# Minibinder interface with a Thalassomonas DUF3310 domain-containing protein

Target sequence: MKGNNMVKANNKPAPQMSAEFTRLEDWLKVLTSTYSEYPSCSLAKVILYYVGRLMKHEDIMQARDKRCDYFCMHKHWLWLIENTDYRE

Starting binder: MLKELEEKLEEVMEIVLEVAKKGGSDKLREIVELAREMVEDAEDKEIKELLIKLLKEILLKLARRFLDKIGKNSESYEEILEEVEEIVNEN

Folding the sequences together gives this model.
């Protein structure tokens, strides 16, 4: 990304992410939104899996803020899985 | 069986895609296409099975919300949703 700043500082283009990365982000949004309504261990595990894929995706190197966000999300979902009683 | 799960999800996706086309929802159509791509991309067997089961429920919920938003005064939409619910409940 030559000469472009991150974060829409007055009509500047956002960092370019591949279609694959954007697709994973869109999917993650659907999964986390569903979890808010229907929490389950299975859904949390799938969410953790896709957060992990986003953290390891090559495009993350050009988006430091997203890398930090997904790192925190990964810790959060791992904690949820380990500390939530999904029985019943 | 994974093949049976995939076949049932495909039925749900086709039904939801029809709802999206008749209702004019590009977003719902795009979500169905993303669901297809995620299942094809998933290589881990356990994740794939979980994803397939979850996607059937998610797609049904999204389709029902869409139909509620535009009004569910069409008998054909209600019949389509009943068919999808039947498929989901079989698993």
């Amino acid at each position: 990304m030559k000469g472009n700043n991150m974060v829409k500082a007055n009509n500047k283009p956002a960092p370019q992410m591949s279609a694959e990365f954007t697709r994973l982000e869109d999917w993650l949004k659907v999964l986390t939104s569903t979890y808010s309504e229907y929490p389950s261990c299975s859904l949390a595990k799938v969410i953790l899996y896709y957060v992990g894929r986003l953290m390891k995706h090559e495009d993350i190197m050009q988006a430091r803020d997203k890398r930090c966000d997904y790192f925190c999300m990964h810790k959060h979902w791992l904690w949820l899985i380990e500390n939530t009683d999904y029985r019943e | 069986m994974l093949k049976e799960l995939e076949e049932k999800l495909e039925e749900v996706m086709e039904i939801v895609l029809e709802v999206a086309k008749k209702g004019g929802s590009d977003k719902l159509r795009e979500i169905v296409e993303l669901a297809r791509e995620m299942v094809e991309d998933a290589e881990d067997k356990e994740i794939k099975e979980l994803l397939i089961k979850l996607l059937k429920e998610i797609l049904l919920k999204l389709a029902r919300r869409f139909l509620d938003k535009i009004g569910k005064n069409s008998e054909s939409y209600e019949e389509i949703l009943e068919e999808v619910e039947e498929i989901v409940n079989e698993n």

All structures and binding effects here are computational predictions, with no experimental measurements behind them.

## Binder helices 2 and 3

The first mutant combines M38R, I58V and R65Q, and is predicted to be unfavorable for binding relative to the reference, meaning the best design so far (here, the starting binder). In the reference, M38 on binder helix 2 lies against target W27 and Y50. On helix 3, I58 touches target T34 and R65 forms a salt bridge with target E37. The mutant puts a charge beside aromatic rings, shortens a hydrophobic side chain and removes an ion pair. Any of these could matter, and the mutant cannot be placed reliably on the target.

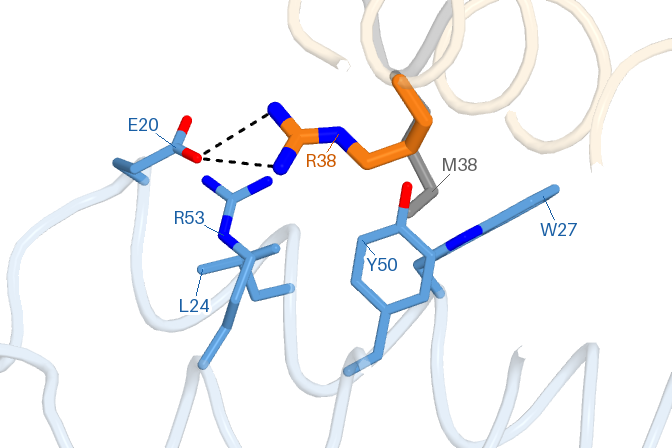
Binder change M38R near target E20, L24, W27, Y50 and R53, with the old side chain in gray, the new one in orange and target residues in blue. Here and below, any dashes link polar atoms that lie close in one sampled model; the text goes by what most predictions agree on, which may be fewer bonds.

The short version for D41P: likely no change in binding. D41, on binder helix 2, pairs with target R53 but also sits near the like charge of target E20. Proline makes no lasting contact, while binder I31 picks up target V30 and binder M38 gains contacts with target L24 and Y50. Losing an attraction and a repulsion together may roughly cancel out. The reference keeps D41.

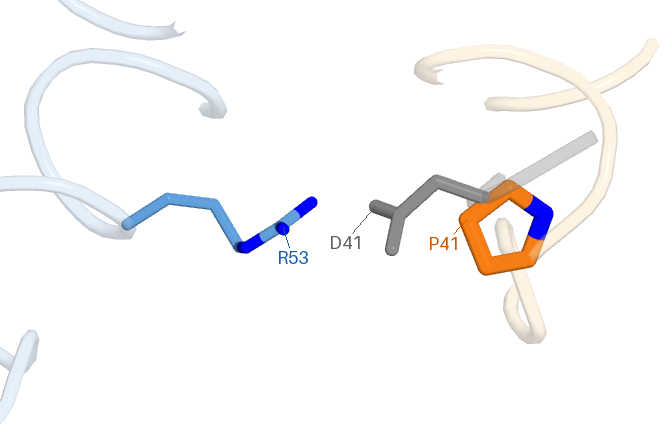
Binder change D41P with target R53.

The K61P mutant is likely to bind the target far less avidly than the reference. K61, on binder helix 3, rests against the ring of Y38 in a target loop. Proline lacks that reach and cannot donate the backbone hydrogen bond a helix needs. Either loss could explain why no dependable binding mode emerges, and K61 stays.

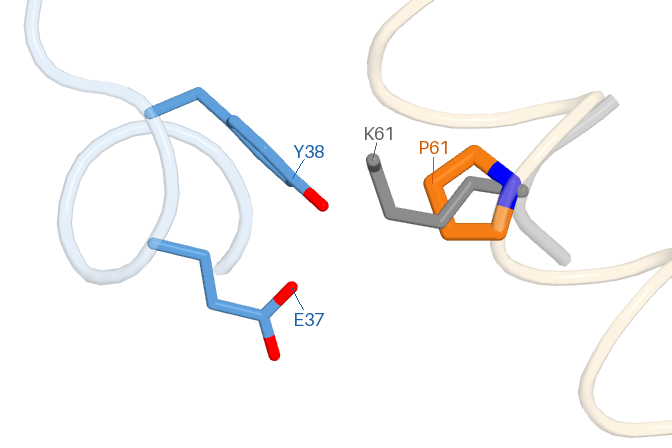
Binder change K61P, laid onto the earlier design's pose, with target E37 and Y38.

Benchmarked against the reference, the I47M mutant ranks lower for predicted binding. I47, on binder helix 3, meets target Y49, whereas the methionine version has no well-defined position on the target. Both side chains are hydrophobic, so the compact, branched shape of isoleucine may be what suits this site. The change is dropped.

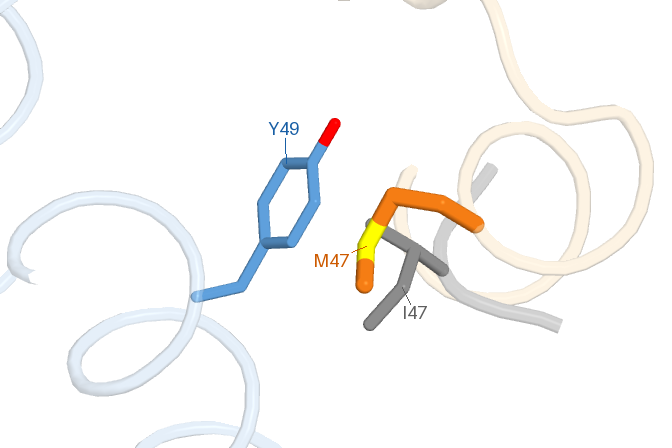
Binder change I47M with target Y49.

## Helix 2 beside target W27

Introduced into the binder, M38I gives a predicted affinity that is compromised. Methionine reaches target W27 and Y50, but with isoleucine the modelled complex becomes uncertain. Isoleucine branches close to the backbone and may fit poorly against these rings. Hydrophobic character alone does not seem to be enough here, and the reference is unchanged.

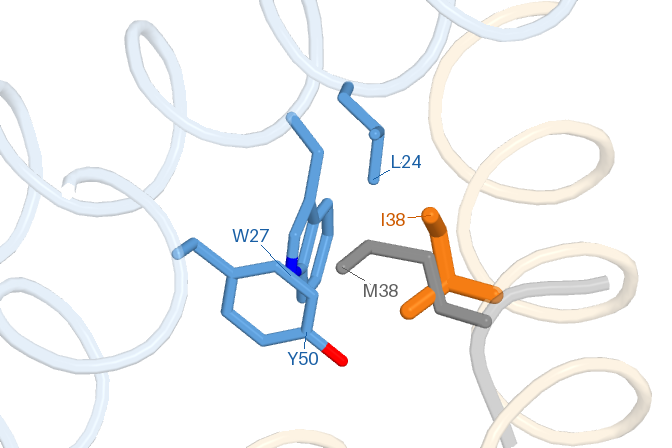
Binder change M38I with target L24, W27 and Y50.

It seems from the prediction that the M38H mutant binds the target more strongly than the reference. Histidine retains the contact with target W27, trades target Y50 for L24, and hydrogen bonds to the backbone of target R23. Elsewhere, binder I31 gains target V30 and binder L54 gains target S42. A flat ring with polar nitrogens can both pack and hydrogen bond, which may explain its advantage over methionine and isoleucine. This mutant becomes the reference.

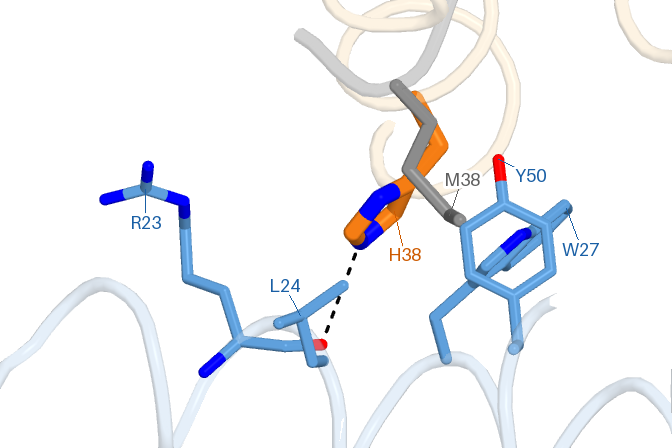
Binder change M38H with target R23, L24, W27 and Y50.

L34W is predicted to be highly unfavorable for binding. L34 sits one turn from H38 on binder helix 2 and also leans on target W27. The tryptophan mutant finds no convincing fit, plausibly because its large, rigid ring has too little room beside the target's own tryptophan. It is set aside.

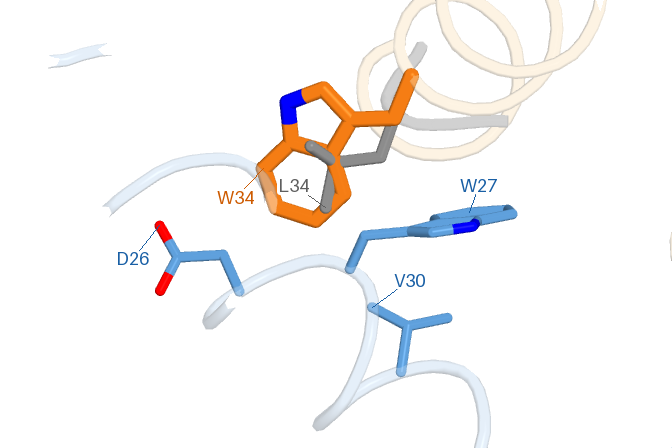
Binder change L34W with target D26, W27 and V30.

## The surface around target V30, W27 and V46

The short version for I31L, L50P and L54Y together: likely much worse binding. In the reference, binder I31 touches target V30, binder L50 touches target V46, and binder L54 covers target S42, L43 and V46. The mutant's placement is unresolved. Proline could disrupt helix 3 and tyrosine could crowd the target surface, but neither is tested alone. None of these changes is kept.

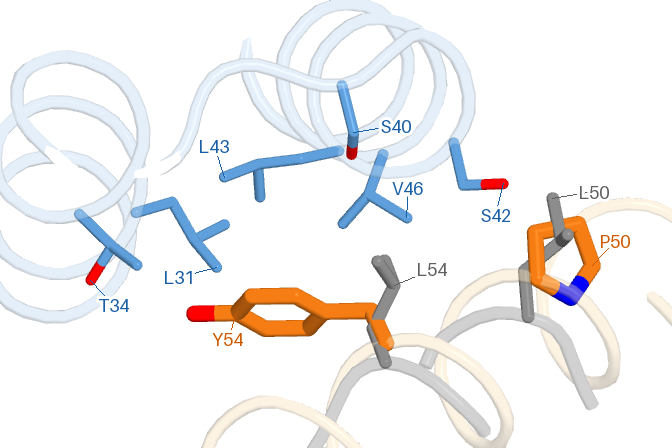
Binder changes L54Y and L50P with target L31, T34, S40, S42, L43 and V46.

The mutant carrying E37T, D41S and L51V is likely to bind much less avidly than the reference. Beforehand, binder E37 only grazes target R23, binder D41 has no persistent partner, and binder L51 lies against target W27. Afterwards there is no trustworthy arrangement to inspect. Shortening L51 may weaken the packing, and threonine and valine are both relatively poor helix formers, though the contributions cannot be separated. The reference stands.

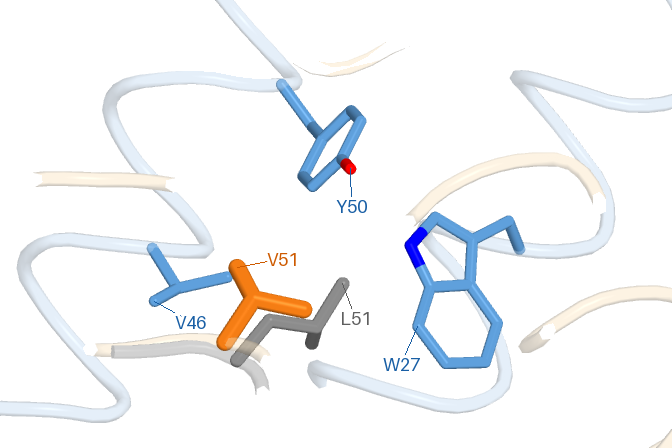
Binder change L51V with target W27, V46 and Y50.

Set against the reference, the L34M mutant ranks higher for predicted binding. Where leucine contacts target W27, methionine extends across target D26, W27 and V30. Binder L50 also gains target S42. A slim, flexible chain can probably follow this helical surface further than leucine, without the bulk of tryptophan. M34 joins H38 in the reference.

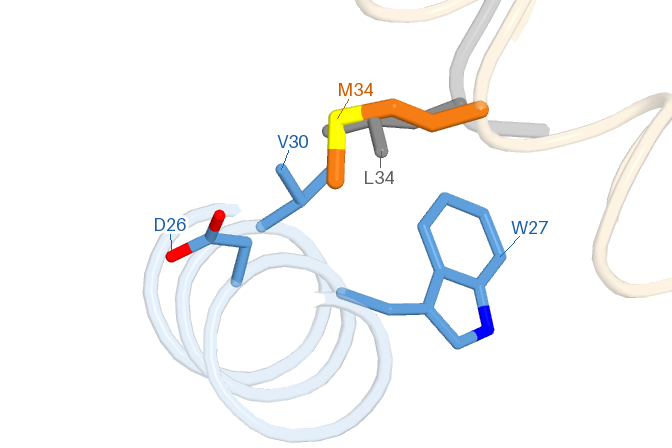
Binder change L34M with target D26, W27 and V30.

Introduced together, M34I, D41R and I47L give a computed affinity that is severely compromised. They replace the methionine spanning target D26, W27 and V30, the aspartate lying between target E20 and R53, and the isoleucine on target Y49. No clear binding geometry remains. Isoleucine at 34 may lack methionine's reach, arginine could repel target R53, and leucine reshapes the side chain facing target Y49. The cause cannot be pinned on any one, and all are discarded.

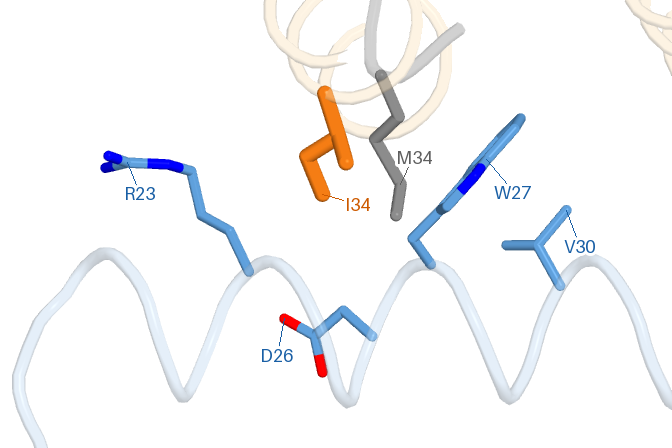
Binder change M34I with target R23, D26, W27 and V30.

The mutant with I31V, L50F and L62R seems, in the prediction, to bind far less strongly than the reference. Binder V31 keeps the contact with target V30. Binder F50 only brushes target V46, where leucine settles against both S42 and V46. Binder R62 adds a hydrogen bond to target T34 from a position that had no stable contact. Poorer packing at 50 may outweigh that bond, although this is not isolated. The set is not carried forward.

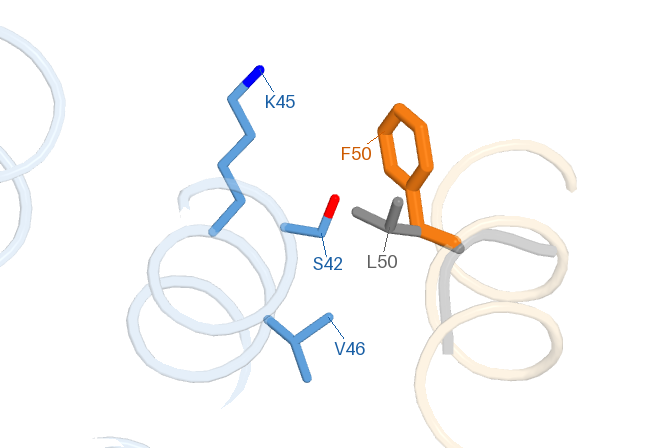
Binder change L50F with target S42, K45 and V46.

## Helix 3 from target Y49 to Y38

L54A is predicted to be favorable for binding. Leucine covers target S42, L43 and V46, while alanine touches only S42. Binder L51 also shifts, gaining target V46 and losing target Y50. The shorter contact list does not itself explain the gain. A small, helix-favoring residue may let helix 3 seat more comfortably, which would also fit the poor showing of the mutant containing L54Y. A54 enters the reference.

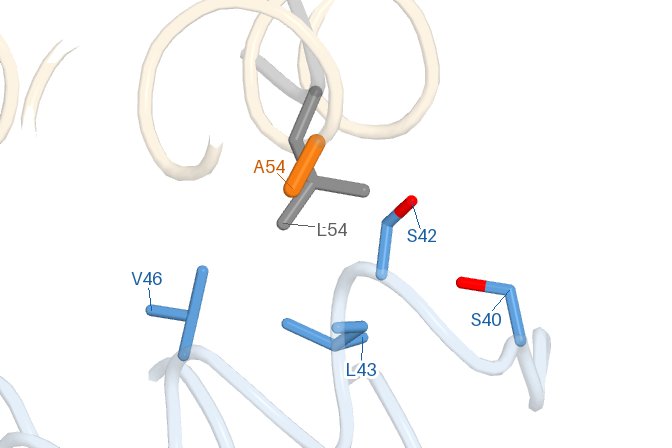
Binder change L54A with target S40, S42, L43 and V46.

The short version for I31V, D41E and L51F combined: likely better binding. Binder V31 contacts target W27 and T34 as well as V30, and binder F51 spans target W27 and V46, where leucine reached only V46. Binder E41 gives up the aspartate's salt bridge with target R53.

The surroundings adjust too. Binder K27 gains a hydrogen bond to target S33 and a salt bridge with target E37, and binder E30 meets target V30. Binder L50 loses target S42 and V46, and binder L55 loses target W27. This suggests that the helices resettle around the target's tryptophan. No single change can take the credit, especially as I31V also appears in a mutant that fares badly. The whole set is carried into the reference.

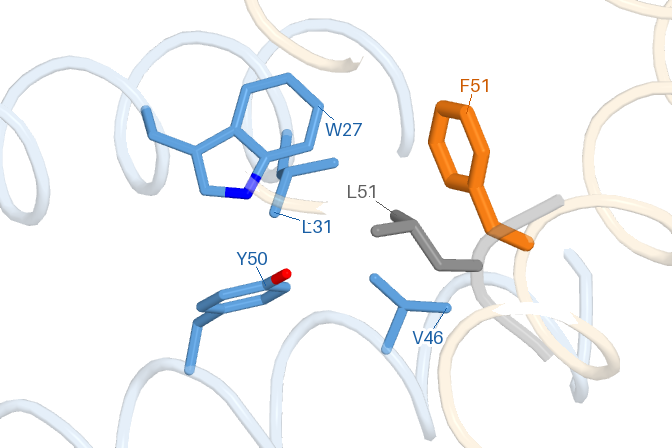
Binder change L51F with target W27, L31, V46 and Y50.

Tried on this background, the I47M mutant is likely to bind far less avidly than the reference. Binder I47 now nestles against target V46, Y49 and Y50, and methionine again leaves the docking uncertain. The penalty is larger than before, perhaps because more packing now depends on the isoleucine's shape. I47 is retained.

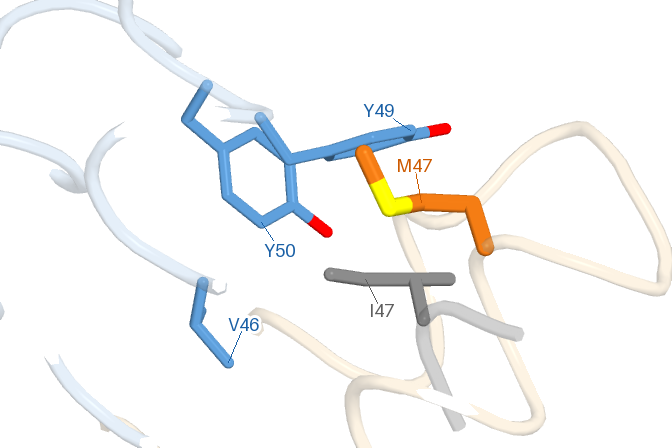
Binder change I47M, laid onto the earlier design's pose, with target V46, Y49 and Y50.

Compared with the reference, the I58V mutant ranks much lower for predicted binding. Binder I58 now rests on target Y38, and the valine version yields no credible complex. Valine has the same branching but is one carbon shorter, so reach toward the ring probably matters. This agrees with the first mutant, which also contains I58V, and isoleucine stays.

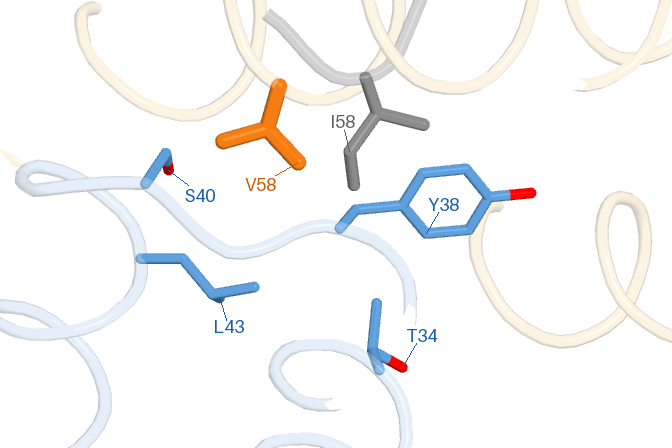
Binder change I58V, laid onto the earlier design's pose, with target T34, Y38, S40 and L43.

## The interface as a whole

The best design carries I31V, L34M, M38H, D41E, L51F and L54A. It has a confidently modelled interface and is predicted to bind far better than the starting binder.

Final binder: MLKELEEKLEEVMEIVLEVAKKGGSDKLREVVEMAREHVEEAEDKEIKELFIKALKEILLKLARRFLDKIGKNSESYEEILEEVEEIVNEN

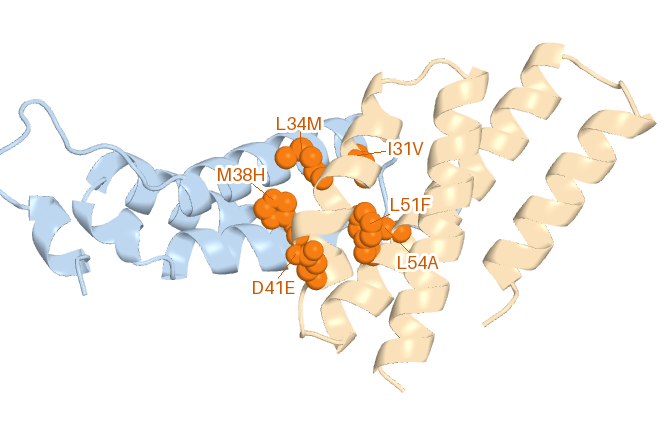
The final complex, with the target in pale blue, the binder in pale orange and side chains that differ from the start as orange spheres.

The predictions favor close packing around target W27, supplied by binder V31, M34, A35, H38, V39 and F51. The best-supported choices are a flexible methionine at 34 and a histidine at 38, whose ring lies against target R23, L24, W27 and Y50 in the final model. Valine at 31 and phenylalanine at 51 are supported only as part of a combination.

Along binder helix 3, the predictions favor isoleucine at 47 against target V46, Y49 and Y50, a small residue at 54 against target S42 and L43, and isoleucine at 58 against target Y38. Binder L28, K61, L62 and R65 also gather around that tyrosine. Charged side chains line the edges: binder K27 and R65 pair with target E37, and binder E37 pairs with target R23. The salt bridge from binder position 41 appears dispensable.

The predictions argue against tryptophan at binder position 34, isoleucine at 38, methionine at 47, valine at 58 and proline at 61. Proline or phenylalanine at 50 and tyrosine at 54 are also suspect, though they appear only in combinations. Across this surface, matching side-chain shape and length seems to matter more than adding hydrophobic bulk.